# Designing a minibinder against a bacterial lipoprotein

The target is a bacterial lipoprotein.

Target sequence: MEVSQREYRRSRLAALCLVLSSSFLWRCSINDPAFGEVDGVESRDQEQADQVVSTLAADVVSLEVTGGPNAYTFSVEIASPDKGCHQYVDWWEVLTEEGDLVYRRILTHSHVDEQPFVRSGGPVAIDSDTVVVVRAHMHPGGYGGTAMMGTVNTGFEEIPFDPDFALEVEDEPPQPTGCAF

Starting minibinder: QNPGLSLVEQFYQALYQGDEEEAYRLYREIMRADPGFPPDEGQAQRNEERTRRQFQRNLAEWRRQQ

Folding the sequences together gives this model.
Amino acid sequence: MEVSQREYRRSRLAALCLVLSSSFLWRCSINDPAFGEVDGVESRDQEQADQVVSTLAADVVSLEVTGGPNAYTFSVEIASPDKGCHQYVDWWEVLTEEGDLVYRRILTHSHVDEQPFVRSGGPVAIDSDTVVVVRAHMHPGGYGGTAMMGTVNTGFEEIPFDPDFALEVEDEPPQPTGCAF
Amino acid sequence: QNPGLSLVEQFYQALYQGDEEEAYRLYREIMRADPGFPPDEGQAQRNEERTRRQFQRNLAEWRRQQ
């Protein structure tokens, strides 16, 4: 039923309230008797949801690459708000500039007391001049933190979160299979 | 080789069986940091103490949730 999404956001505003002064019939918004602040309630819920997603982000803060073409090992340093298996980095990954998944390192535990932490993975099958993006993923919350972009030859620099980049990759395998504390 | 159980699965199996010693051994294996220069003896001892405290704290919380 299509209405479910819309109902959760706006259909609860079915109350019609029009209060008029010398202006228009539309003095009372479709808000409840708390009037304009009812929009604030929905906005506040939206803002709190956005803030929660933002505060659950994991930042890639540095990385080091060893090995050779088509068999690189990436050692990725991450700062994240880990609190146990209900809130932890469940992977970091390497993507091409076009957004194709090259390598994903699945993590199997939370890093509550080891922050920032480093975990290595490979082989990462790229050439030394391939432009890649390295980012971390939170469970829950997904992407949202600082990534790093560059090439093995020229090094990597921090880039801000891009909410439009490669979101569909999140559902690609490999996926986490468990978390030990 | 055992193709059926990941380390994480083995860890929880040991917990459900009440085998705390095996669960801790598996926990240490799962928590193992990636190799670099090996820590000196003092740092290795501090790492072990930290890991044991983390395990006991997490085990206590897990037991409360069972």

All the structures and outcomes described here are predictions from a model, and none has been checked by experiment.

## Side chains around the target's Ala180 and Phe181

The first trial, I30V/R57K/L59I, is disfavored by the calculation relative to the starting design. Originally, the binder's Ile30 in helix 2 rests against the target's Ala180. In helix 3, Arg57 forms a salt bridge with the target's Asp113, and Leu59 just grazes its Phe181. The variant cannot be placed reliably on the target, so its contacts are unknown. Valine has less reach than isoleucine, and lysine lacks arginine's broad charged tip, but any of the substitutions could be responsible.

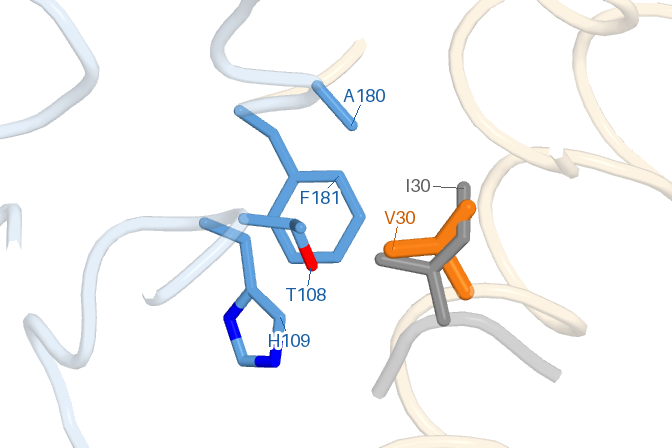
I30V near the target's Thr108, His109, Ala180 and Phe181, with the old side chain in gray, the new one in orange and target residues in blue. The close-ups each come from a single predicted structure, whose polar contacts are dashed; some don't hold up in repeat predictions, and the text doesn't count them.

With F11I/I30Y/M31Q, the calculation again prefers the starting design. The binder's Phe11, in helix 1, lies against the target's Ala180 and Phe181, while its Met31 leans on the target's His109. The variant removes the ring at position 11, adds a bulky one at 30 and makes 31 more polar. No trustworthy complex emerges, and these effects cannot be separated.

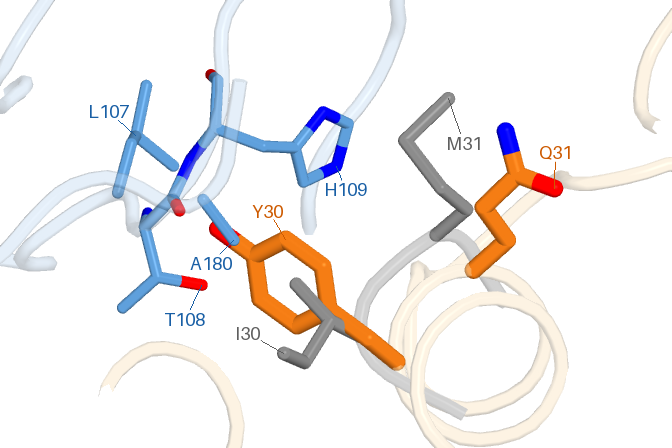
I30Y and M31Q, laid onto the earlier design's pose, with the target's Leu107, Thr108, His109 and Ala180.

F11H/Q54N/F55K is disfavored too, and its position on the target is uncertain. In the starting binder, Phe11 and Phe55 both touch the target's Phe181, and Gln54 sits against its Asp113. Putting polar and charged groups next to a hydrophobic ring is plausibly costly, though the shorter side chain at 54 may also contribute.

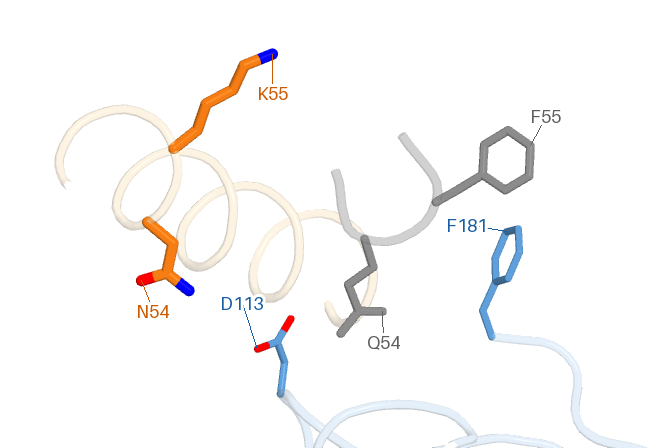
F55K and Q54N, laid onto the earlier design's pose, with the target's Asp113 and Phe181.

The next trial makes F11Y alone, and the calculation disfavors it. Tyrosine keeps the ring that meets the target's Ala180 and Phe181 and adds only a hydroxyl, yet the model no longer settles on a binding mode. There may be no room for that hydroxyl, or no partner to make up for the water it sheds on burial.

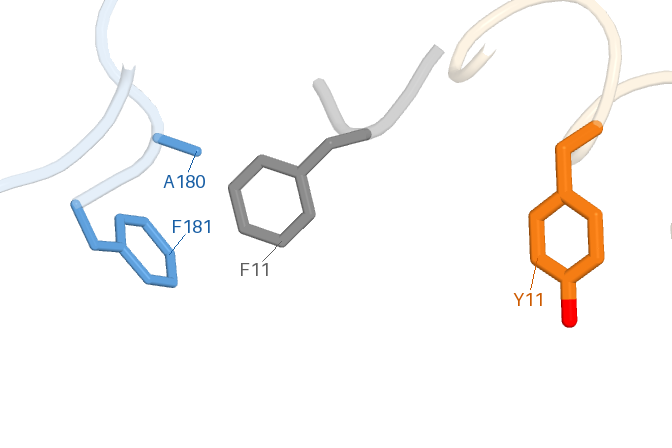
F11Y, laid onto the earlier design's pose, with the target's Ala180 and Phe181.

F55L also comes out behind the starting design. The binder's Phe55 packs against the target's Phe181, whereas the leucine variant has no dependable placement. Since leucine is hydrophobic as well, the position seems to need the size or flat face of phenylalanine, which would fit the earlier variant containing lysine.

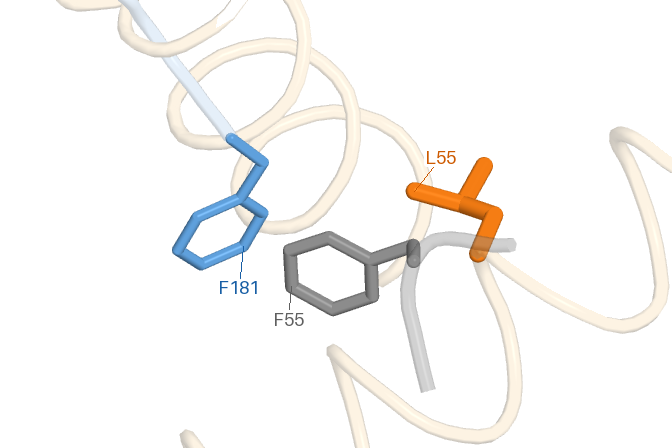
F55L, laid onto the earlier design's pose, with the target's Phe181.

The calculation disfavors N58L. The binder's Asn58 is another neighbor of the target's Phe181, and leucine offers a nonpolar group of similar size. Even so, the predicted complex becomes unreliable. The contacts don't show why, but making this ring's surroundings greasier is evidently no guarantee of improvement.

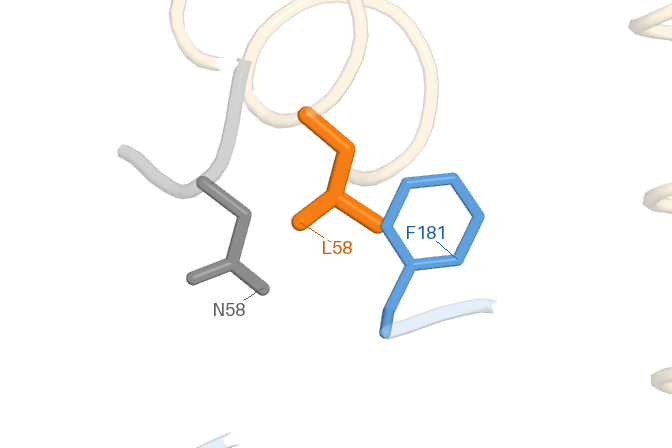
N58L beside the target's Phe181.

L15M/A33P/F55H is disfavored as well, with no convincing docked structure. The binder's Leu15 and Phe55 both contact the target's Phe181, while Ala33 has no consistent partner on the target. Methionine is more flexible than leucine, histidine is smaller and more polar than phenylalanine, and proline could disturb helix 2. The trial cannot tell these possibilities apart.

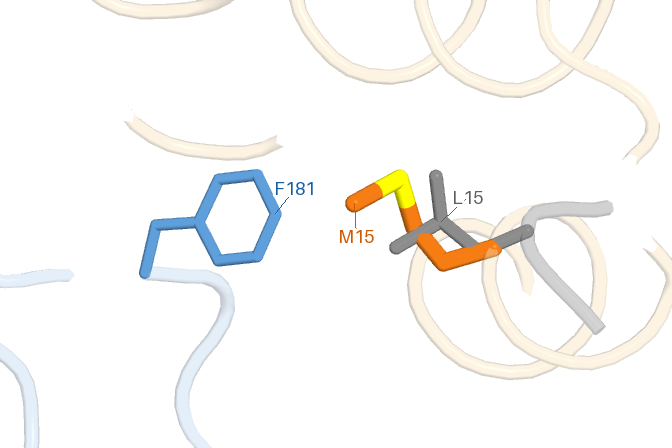
L15M, laid onto the earlier design's pose, with the target's Phe181.

## Helix 1 and the target's backbone

Y12H is favored by the calculation, and it becomes the best design so far. The binder's Tyr12 hydrogen bonds to the target's backbone at Cys179 and Phe181, and presses against Cys179 and Ala180. His12 keeps only the bond to the Cys179 backbone. Losing contacts does not explain a gain. Perhaps the smaller ring makes that bond with less crowding of the target's tail.

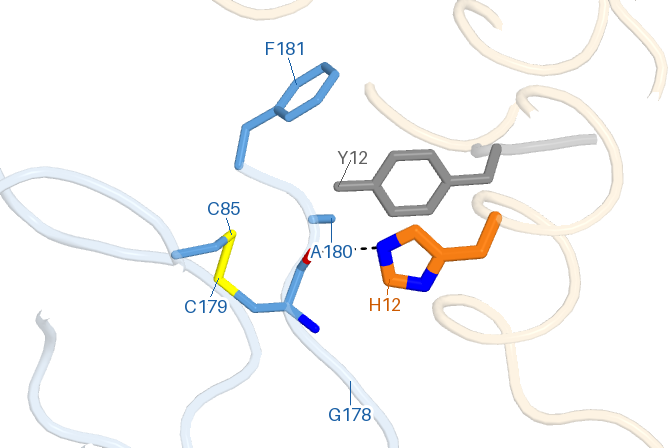
Y12H with the target's Cys85, Gly178, Cys179, Ala180 and Phe181.

## The end of helix 2 and the following loop

Built on the His12 design, D34I/F37V/P38M is strongly disfavored. In the best design so far, the binder's Asp34 forms salt bridges with the target's Arg105 and Arg119 and a hydrogen bond with its His109. In the binder's loop, Phe37 only brushes the target's Val118, and Pro38 makes no lasting contact. The variant yields no credible complex. Loss of the negative charge is the obvious suspect, since isoleucine can make none of those polar interactions, but the loop substitutions may share the blame.

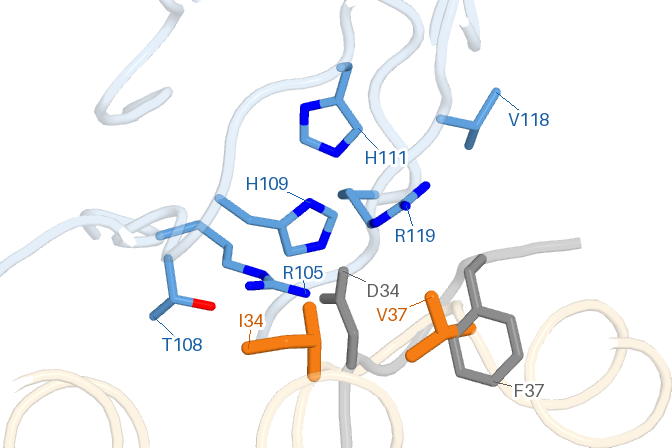
D34I and F37V, laid onto the earlier design's pose, with the target's Arg105, His109, Val118 and Arg119.

The calculation favors P35S/F37P/R52K, which joins Y12H in the best design so far. The binder's Pro35 lightly touches the target's Arg119 and Ser120, and Ser35 keeps just a faint contact with Arg119. Pro37 gives up the marginal contact with Val118, and position 52 has no steady contact before or after. Elsewhere, the binder's Tyr27 now reaches the target's Ala180. Moving a proline may reshape the loop and let the helices settle differently, but no single substitution can be credited.

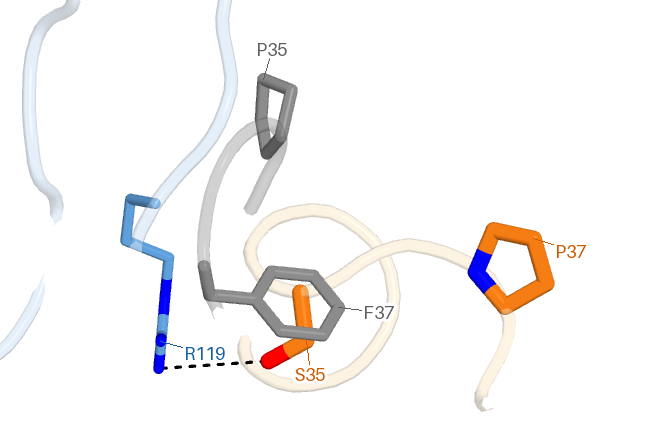
F37P and P35S near the target's Arg119, with the old binder laid onto the new pose.

## Helix 3 and the target's His109 loop

Q54K is strongly favored and is carried forward into the best design so far. Where the binder's Gln54 simply lies against the target's Asp113, Lys54 hydrogen bonds to the target's His109 and the backbone of Ser110. Lysine's length and terminal amino group probably let it reach acceptors that glutamine does not. The nearby Asp113 might suggest a salt bridge, but the model shows none from this lysine.

Contacts also appear farther away: the binder's Ser6 and Glu9 both meet the target's Thr177, and Ser6 hydrogen bonds to it. This suggests that the whole binder is seated better.

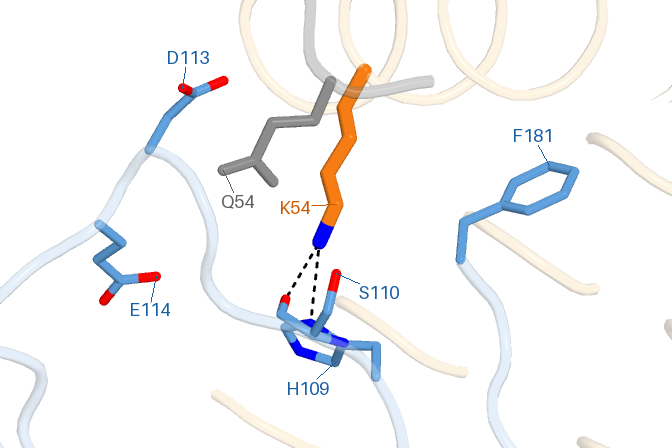
Q54K with the target's His109, Ser110, Asp113, Glu114 and Phe181.

## The pocket between the binder's helices

Measured against the Lys54 design, Y27F is heavily disfavored by the calculation. The binder's Tyr27 lies along the target's Ala180 and Phe181, and removing just its hydroxyl leaves the model unsure where the binder belongs. Tyr27 has no predicted hydrogen bond to the target, so the contacts do not account for this. The hydroxyl might help organize the binder itself.

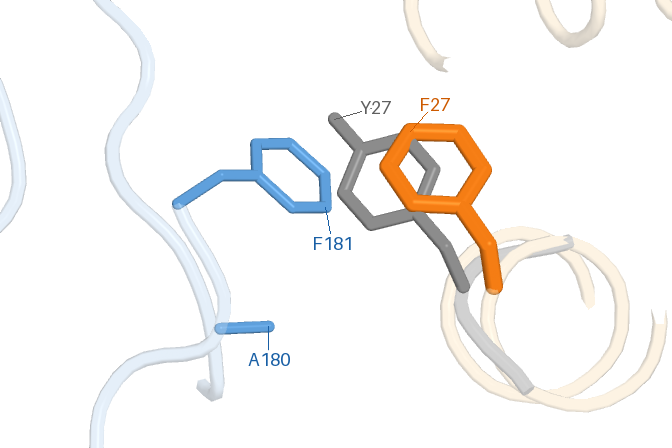
Y27F next to the target's Ala180 and Phe181.

L15Y falls far behind the best design so far. The binder's Leu15 provides a compact hydrophobic surface for the target's Phe181, and with tyrosine no well-defined complex is predicted. The larger side chain may intrude on the space that the target's ring occupies.

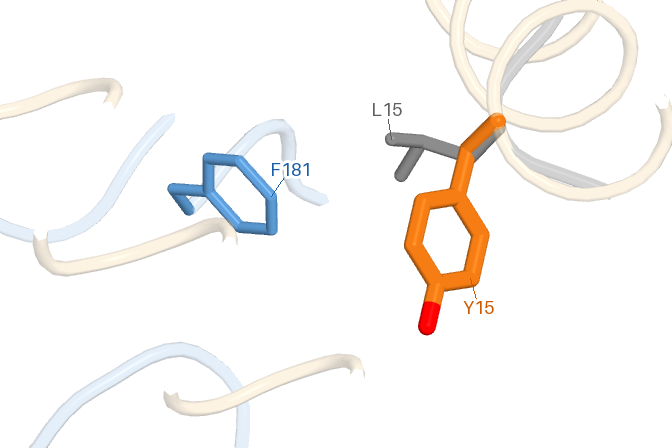
L15Y, laid onto the earlier design's pose, with the target's Phe181.

The calculation disfavors F11M. The binder's Met11 still touches the target's Ala180 and Phe181, just as Phe11 does, so the difference presumably lies in the quality of the packing. Together with the tyrosine result, this suggests that the position prefers a rigid, wholly nonpolar ring, a reading consistent with the variants containing isoleucine and histidine.

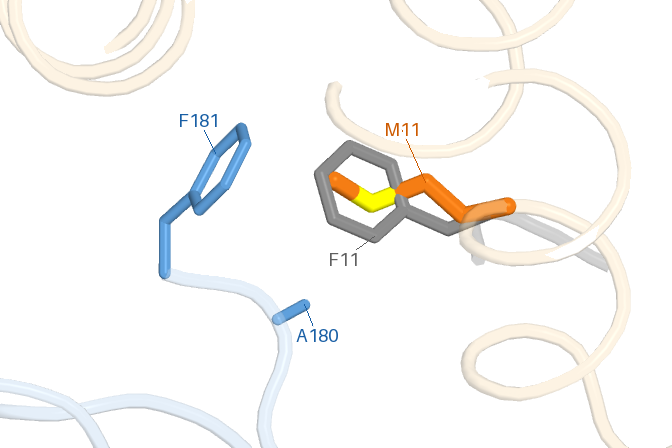
F11M against the target's Ala180 and Phe181.

L15V is disfavored by a wide margin, and the model finds no reliable arrangement for it. Valine may fall short of the target's Phe181, which Leu15 reaches, and its branching close to the backbone suits a helix less well. With both larger and smaller replacements faring badly, the binder's position 15 appears to depend on a close match of shape.

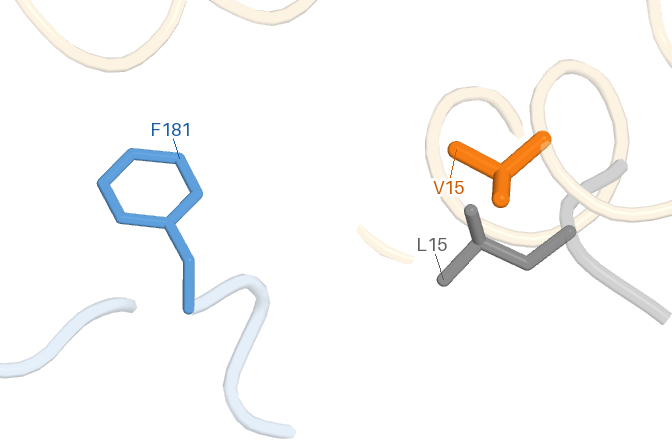
L15V, laid onto the earlier design's pose, with the target's Phe181.

## The target's Arg105 and Arg119

D34E is disfavored by the calculation. Like Asp34, the binder's Glu34 forms salt bridges with the target's Arg105 and Arg119 and touches its His109. However, the hydrogen bond to His109 gives way to one with Thr108, and the residue's own backbone bonds to Arg119 instead of Arg105. Glu34 also packs against Thr108 and Arg119, while the binder's Ser6 loses its packing against the target's Thr177. The extra carbon seems to shift the fit, so charge alone is probably not enough here.

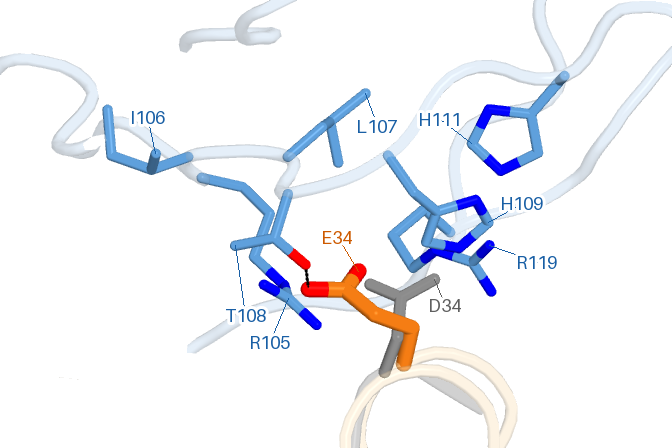
D34E with the target's Arg105, Thr108, His109 and Arg119.

## What this target wants from a binder

The best design overall carries Y12H/P35S/F37P/R52K/Q54K. The calculation strongly favors it over the starting design and predicts its interface with confidence.

Final minibinder: QNPGLSLVEQFHQALYQGDEEEAYRLYREIMRADSGPPPDEGQAQRNEERTKRKFQRNLAEWRRQQ

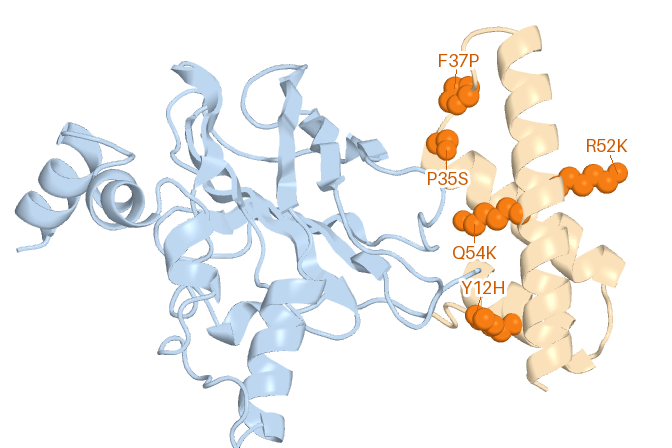
The whole final complex, with the target in pale blue, the binder in pale orange and the side chains that differ from the start as orange spheres.

The predictions favor a closely fitted pocket for the target's Phe181, lined by the binder's Phe11, Leu15, Tyr27, Phe55, Asn58 and Trp62. They prefer phenylalanine at 11 and 55, leucine at 15, a ring that keeps its hydroxyl at 27, and asparagine over leucine at 58. Trp62 is never varied, so its role rests on contacts alone.

Around that pocket, the predictions favor well-placed polar groups on the binder: histidine at 12 for the target's Cys179 backbone, a short acidic side chain at 34 for Arg105, Arg119 and His109, and lysine at 54 for His109 and the Ser110 backbone. The binder's Ser6, Val8, Glu9, Ile30, Met31 and Arg57 complete the modelled interface, though none is tested on its own.

The main thing to avoid is assuming that a similar side chain will do. Adding a hydroxyl at 11, removing one at 27, resizing 15 or lengthening 34 each makes the predicted design worse.